# A nanobody against ribosome-binding factor A

How do you grip a surface that mixes charges, exposed backbone and small greasy patches? That is the problem posed by this site on ribosome-binding factor A from Cellvibrionales. A loop carrying two arginines, an aspartate, a leucine and a proline lies beside a helical stretch bearing a tyrosine and a lysine.

The target sequence: MPREFYRCDRVADAIQRELSVLINDSLRDPRVGMVSVTEVRVSRDLSNSKVFVSFISSNTKDQANIAISALNGATGYLRKLMAANMNLRVMPKITFIHDNSVAESQAMSELIDRAIATDSRYVSSEEP

The starting nanobody: EVQLVESGGGLVQAGGSLRLSCVASGITIGDDYMAWYRQPPGNERDWVATIADDYTEYADSVKGRFTVSRDNAKNTLYLQMNSLEPEDTATYYCWDNDYDIWGQGTLVTVSS

Predicted complex (target, then binder):
């Protein structure tokens, strides 16, 4: 019954809500485009966060790689904006990770078979 | 009212150096997410370098030769360009993400 588990989950949910808005409304880097935050995982000590994102308008791997690199270059900026909005004592460091699962799921809907979707995501793809 | 004004461009010999300045007015740039872009003649605008808080990033083509920095006391973003090559010839623009504004650009011409 450690309270850390509840706290990191609540921080993750708050980051997902705030960061989704901040990226699309506040980060106007031409390399990034439209971004969807699909999942956030926060470490138990609240020091680090992994932010999984997909890109709505990215047409190639190269564009997605450029966008993810730009996002990871903006983490200090985004952390500062989130800290101002969230009143957290300590704001976790942010690492952006490209989440291919949405694009793969859309492609696979036609072809079917989700066998390729091997829970490689860190998200709660594990059964509850 | 909010402006970014680049300066420091000019003609330089290959192997030379230039320092570009981007002076902001109407805002305080502080820790804003900012970047330098360049547009070679007849080509599209390419990303050069980004600065945010304590983080900097560079395009592969300029890494090790260019340094982005800022001086908050002067409200100015800098691009130090060393070991210039003719391929660096372009109009250089600074950009501030927070206001989504671009400067007018400063032309850098590198001759062999």
């Amino acid at each position: 019954m450690p309270r850390e588990f509840y706290r990191c989950d609540r921080v993750a949910d708050a980051i997902q809500r705030e960061l989704s808005v901040l990226i699309n409304d506040s980060l106007r880097d031409p390399r990034v485009g439209m971004v969807s935050v699909t999942e956030v995982r926060v470490s138990r000590d609240l020091s680090n966060s992994k932010v999984f994102v997909s890109f709505i308008s990215s047409n190639t791997k190269d564009q997605a790689n450029i966008a993810i690199s730009a996002l990871n270059g903006a983490t200090g900026y985004l952390r500062k904006l989130m800290a101002a909005n969230m009143n957290l004592r300590v704001m976790p460091k942010i690492t952006f990770i490209h989440d291919n699962s949405v694009a793969e799921s859309q492609a696979m809907s036609e072809l079917i078979d989700r066998a390729i979707a091997t829970d490689s995501r860190y998200v709660s793809s594990e059964e509850p | 009212e909010v402006q970014l004004v680049e300066s420091g461009g000019g003609l330089v010999q290959a192997g030379g150096s230039l320092r570009l300045s981007c002076v902001a007015s109407g805002i305080t740039i502080g820790d804003d997410y900012m970047a330098w872009y360049r547009q070679p003649p007849g080509n599209e605008r390419d990303w050069v370098a980004t600065i945010a808080d304590d983080y900097t990033e560079y395009a592969d083509s300029v890494k090790g030769r260019f340094t982005v920095s800022r001086d908050n006391a002067k409200n100015t973003l800098y691009l130090q360009m060393n070991s210039l090559e003719p391929e660096d010839t372009a109009t250089y623009y600074c950009w501030d993400n927070d206001y989504d504004i671009w400067g007018q650009g400063t032309l850098v011409t590198v001759s062999s």

Residues are numbered sequentially along each chain, without an antibody numbering scheme. Every structure and change in binding here is a prediction, and nothing has been measured. Each step mutates the baseline, meaning the best design so far.

## CDR3 and CDR1 at the target's loop

Step 1. Would p.Asn97Tyr, in CDR3, make the binder better?

Result: Probably not; it looks far worse. The binder's Asn97 hydrogen-bonds to the target's Tyr77 and to the backbone of Ser26 and Arg28, while touching Leu27. With tyrosine, no reliable pose emerges. The bulky ring probably cannot fit where the small amide makes its bonds.

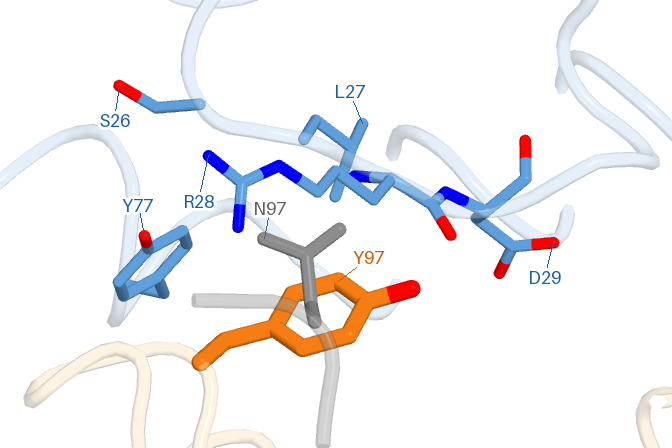
The p.Asn97Tyr mutation near target Ser26, Arg28 and Tyr77, with the old side chain gray, the new one orange and target residues blue. Here and below, any dashes link polar atoms that lie close in one sampled model; some don't hold up in repeat predictions, and the text doesn't count them.

Step 2. How do p.Tyr99Ser and p.Asp100Tyr, both in CDR3, affect recognition of the target?

Result: Predicted recognition suffers. The binder's Tyr99 has no lasting contact, while Asp100 rests against target Arg28. The variant's placement is uncertain. Losing a negative charge beside arginine may hurt, but we cannot separate the two mutations.

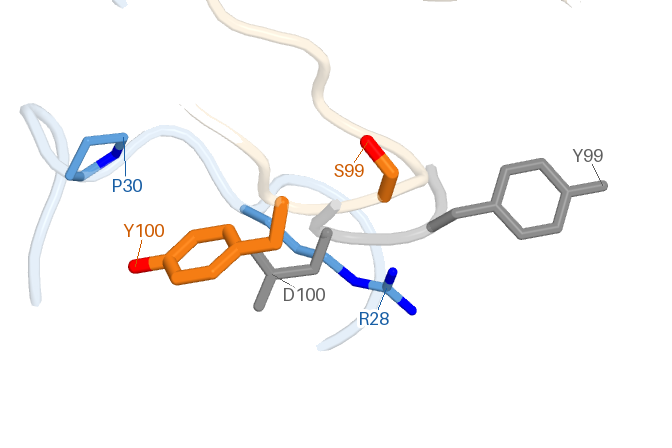
The p.Tyr99Ser and p.Asp100Tyr mutations with target Arg28 and Pro30.

Step 3. Is p.Tyr33Asp, in CDR1, likely to make the binder stickier?

Result: No, likely much less sticky. The binder's Tyr33 lies against target Leu27, Asp29, Ala74 and Tyr77, bridging loop and helix, and hydrogen-bonds to Asp29. The variant finds no dependable pose. Aspartate removes the ring and would plausibly repel Asp29.

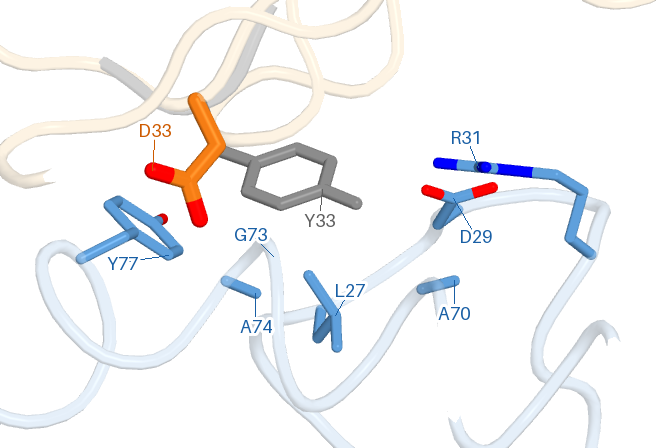
The p.Tyr33Asp variant overlaid on the baseline pose, near target Leu27, Asp29, Ala74 and Tyr77.

Step 4. Is the variant with p.Asp32His in CDR1 and p.Asp98Gln in CDR3 worth pursuing?

Result: Yes, it is predicted to bind better, and it becomes the baseline. Binder position 32 makes no steady contact before or after. Gln98 keeps the backbone hydrogen bond to target Arg28 and packs against Tyr77, where Asp98 made a hydrogen bond. Elsewhere, the binder's Asp53 gains a salt bridge to target Lys80. A subtle repositioning may help, but neither mutation can take the credit alone.

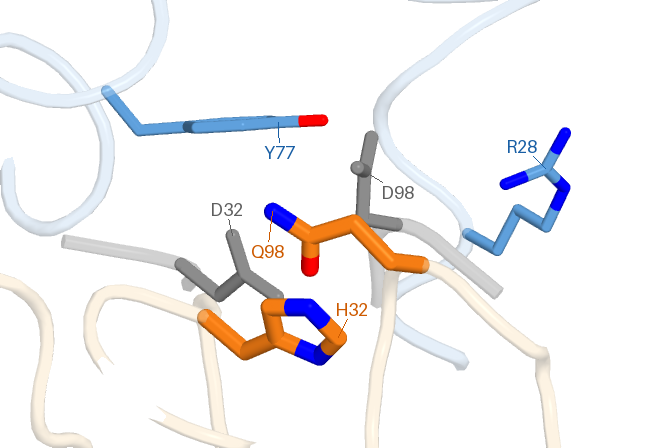
The p.Asp32His and p.Asp98Gln mutations with target Arg28 and Tyr77.

## CDR2 at the helix, CDR3 at the loop

Step 5. Which label fits p.Tyr55Arg, in CDR2: beneficial, detrimental or neutral?

Result: Beneficial, by prediction, and it joins the baseline. The binder's Tyr55 simply leans on target Gly73, whereas arginine hydrogen-bonds to Thr75. Its long, flexible side chain seems suited to reaching polar groups along the helix.

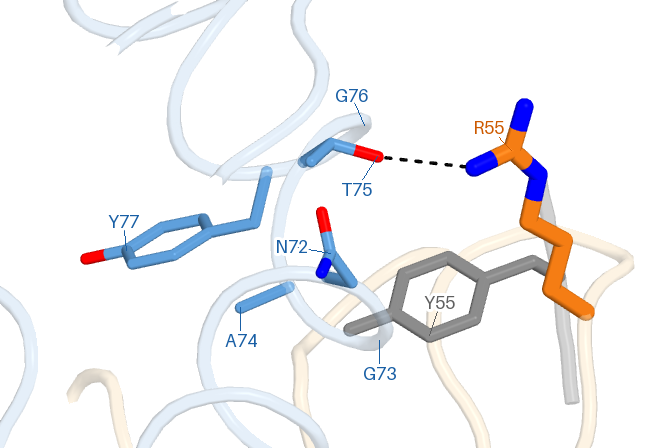
The p.Tyr55Arg mutation near target Asn72, Gly73 and Thr75.

Step 6. Would p.Trp95His, in CDR3, improve the binder?

Result: Probably not; it looks much worse. The binder's Trp95 spreads across target Arg28, Asp29 and Pro30, and with histidine the complex cannot be placed confidently. A smaller, more polar ring presumably covers too little of this loop.

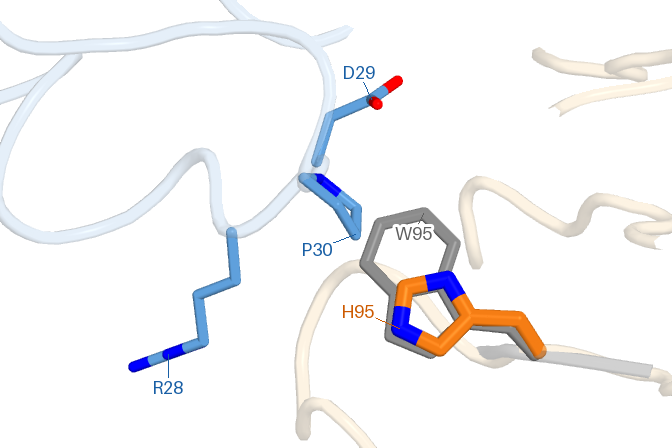
The p.Trp95His variant overlaid on the baseline pose, beside target Arg28, Asp29 and Pro30.

Step 7. What does p.Asn97Met do to recognition?

Result: Modelled recognition suffers badly. No convincing pose replaces the one in which the binder's Asn97 bonds to target Ser26, Arg28 and Tyr77. Methionine is more flexible than tyrosine but lacks the amide too, suggesting that hydrogen bonding matters as well as size.

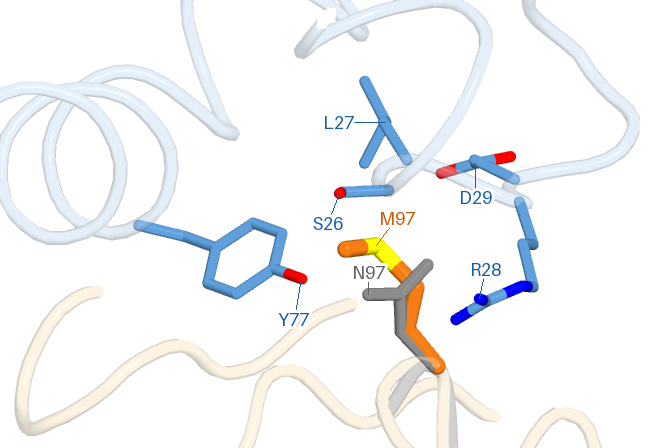
The p.Asn97Met variant overlaid on the baseline pose, near target Ser26, Arg28 and Tyr77.

## CDR2 along the helix

Step 8. Should we expect p.Asp53Glu to make the binder stickier?

Result: Yes, likely stickier, and we carry it forward. Both the old and the new binder residue form a salt bridge with target Lys80, so the contacts alone do not explain the gain. One extra methylene may let the charges meet with less strain.

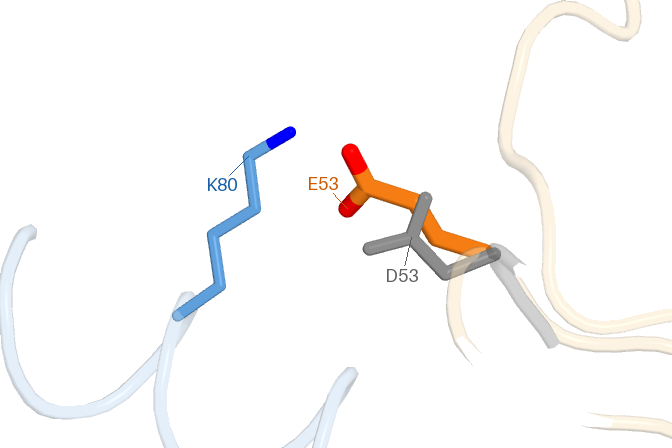
The p.Asp53Glu mutation with target Lys80.

Step 9. Is the p.Glu57Lys variant worth pursuing for binding?

Result: No, it is predicted to bind far worse. In the baseline, the binder's Glu57 touches target Gly73; with lysine, the pose becomes unreliable. That modest contact hardly explains such a loss. Reversing the charge may be unfavorable near the binder's own Arg55 and a site already rich in positive charge.

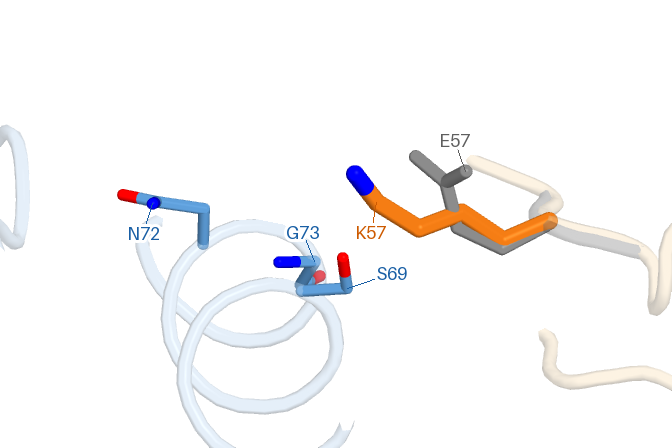
The p.Glu57Lys variant overlaid on the baseline pose, near target Ser69, Asn72 and Gly73.

Step 10. Is p.Asp54Tyr beneficial, detrimental or neutral?

Result: Detrimental, in the prediction. The binder's Asp54 only grazes target Gly76, and tyrosine makes no lasting contact. The cause is unclear, though aspartate may help shape the CDR2 turn or complement the site's charge.

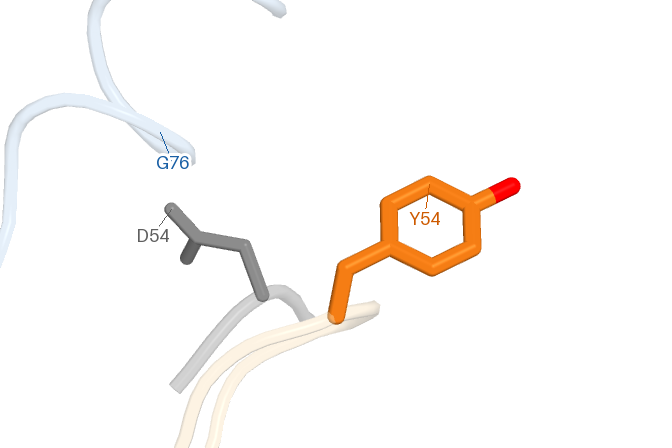
The p.Asp54Tyr mutation with target Gly76.

## Around the target's Arg28 and Tyr77

Step 11. Would p.Tyr33Met make a better binder?

Result: Probably not; it looks far worse, with no trustworthy pose. Methionine is hydrophobic, but it lacks the flat ring that the binder's Tyr33 sets against target Leu27, Ala74 and Tyr77, and the hydroxyl available to Asp29. Greasiness alone appears insufficient.

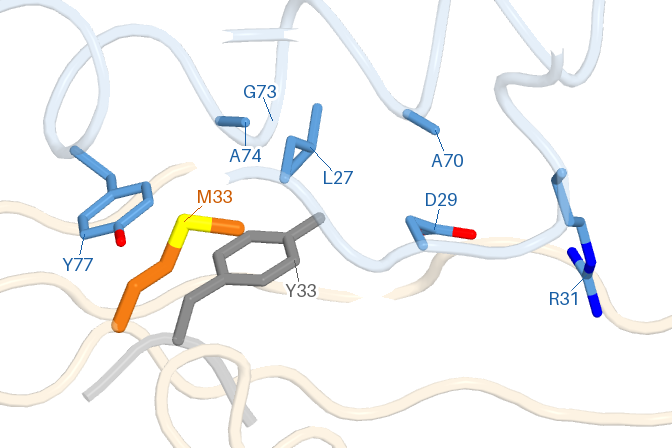
The p.Tyr33Met mutation near target Leu27, Asp29, Ala74 and Tyr77.

Step 12. How well does the binder recognise its target after p.Tyr33Glu?

Result: Predicted recognition falls sharply, and no settled pose appears. Glutamate reaches further than aspartate, yet still brings an acid toward target Asp29. Since neutral methionine also fares badly, the common cause is probably the loss of tyrosine's packing and hydrogen bond.

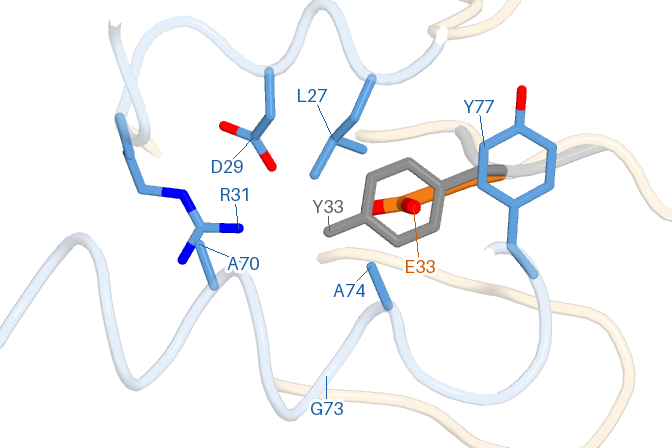
The p.Tyr33Glu variant overlaid on the baseline pose, near target Leu27, Asp29, Ala74 and Tyr77.

Step 13. Are p.Gln98Gly and p.Asp100Arg together likely to make the binder stickier?

Result: No, likely far less sticky, with the pose left unresolved. Glycine removes the binder side chain that packs against target Tyr77 and may loosen the backbone that bonds to Arg28. Arginine at binder position 100 would put like charges together at Arg28. Either mutation could be responsible.

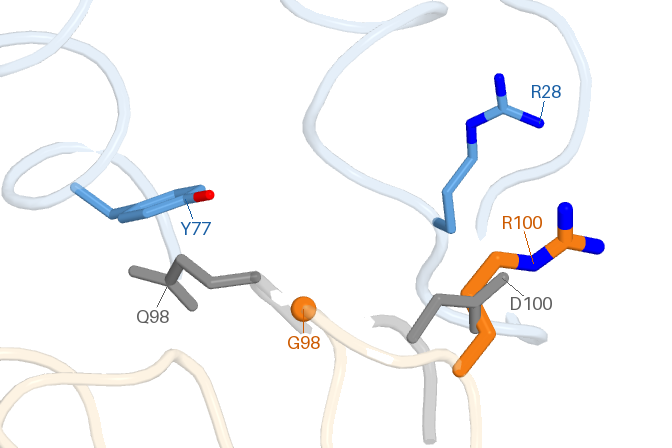
The p.Gln98Gly and p.Asp100Arg mutations with target Arg28 and Tyr77.

Step 14. Does p.Trp95Leu give a variant worth pursuing?

Result: No, its expected binding is much worse, and it cannot be positioned reliably. Leucine keeps hydrophobic character but, like histidine, is smaller than tryptophan. The target's stretch from Arg28 to Pro30 seems to need the broad double ring.

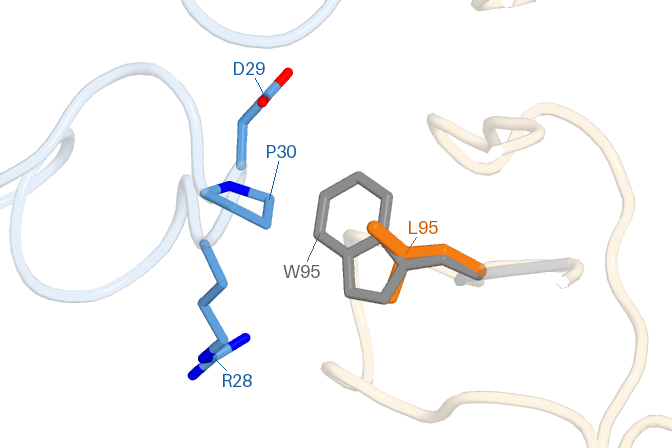
The p.Trp95Leu variant overlaid on the baseline pose, beside target Arg28, Asp29 and Pro30.

Step 15. Which label suits p.Asp54Ser combined with p.Asp100Met: beneficial, detrimental or neutral?

Result: Strongly detrimental, as computed, with no credible pose. The binder loses one acid that brushes target Gly76 and another that lies against Arg28. Weaker attraction to a positive site is plausible, but the two effects cannot be told apart.

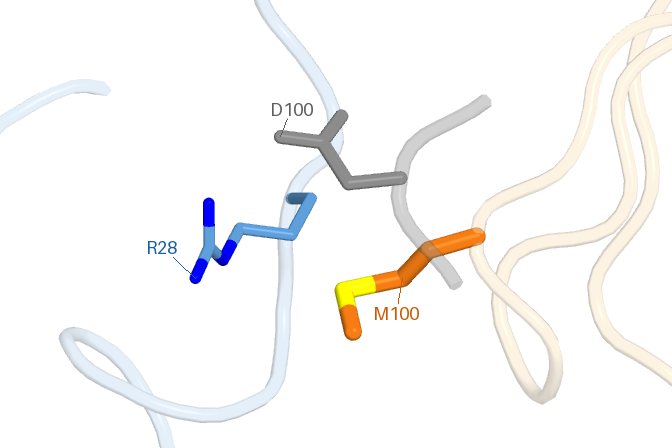
The p.Asp100Met mutation with target Arg28.

Step 16. Would p.Asn97Thr make the binder better?

Result: Probably not; it looks far worse, and its placement is doubtful. Threonine is small and polar, but its short, branched side chain probably cannot reproduce the bonds from the binder's Asn97 to the target's loop backbone and Tyr77. Together with tyrosine and methionine, it points to a need for the amide's particular geometry.

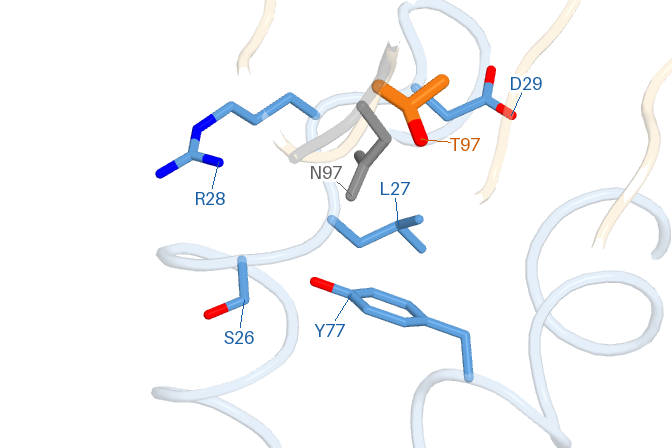
The p.Asn97Thr variant overlaid on the baseline pose, near target Ser26, Arg28 and Tyr77.

## The whole interface

The best design is the baseline from step 8, carrying p.Asp32His, p.Asp53Glu, p.Tyr55Arg and p.Asp98Gln. It is predicted to bind far better than the start, with moderate confidence in the modelled interface.

Its sequence: EVQLVESGGGLVQAGGSLRLSCVASGITIGDHYMAWYRQPPGNERDWVATIAEDRTEYADSVKGRFTVSRDNAKNTLYLQMNSLEPEDTATYYCWDNQYDIWGQGTLVTVSS

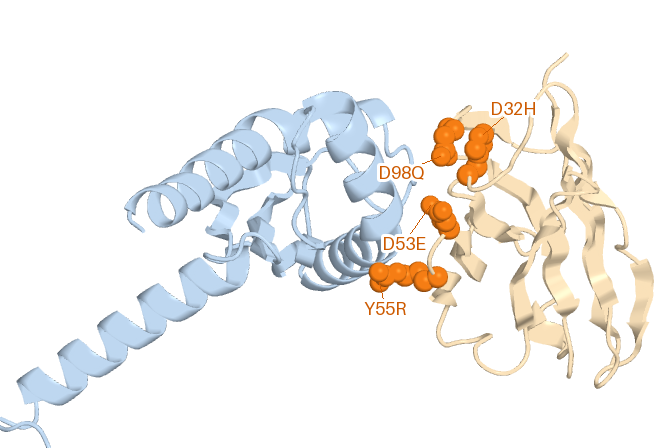
The final complex, with the target pale blue, the binder pale orange and side chains that differ from the start as orange spheres.

So what does this target want? At the core, the predictions favor the binder's Tyr33 bridging loop and helix, Trp95 covering Arg28 to Pro30, and Asn97 bonding to the loop backbone and Tyr77. The framework residues Tyr37, Trp47 and Trp102, along with Thr50 in CDR2, also meet the target's Asp29 to Arg31, though they go untested here.

Along the helix, the predictions favor glutamate at binder position 53, joining Asp31 at target Lys80. They also favor arginine at 55, which in the final model touches target Gly73 and hydrogen-bonds to Thr75 and the Asn72 backbone. Gln98 against target Tyr77 is supported only in combination with His32.

The predictions argue against shrinking the two core aromatics, replacing the amide at 97, reversing the charge at 57 or putting tyrosine at 54. Keeping the binder's Asp100 beside target Arg28 also looks prudent, although it is never mutated alone.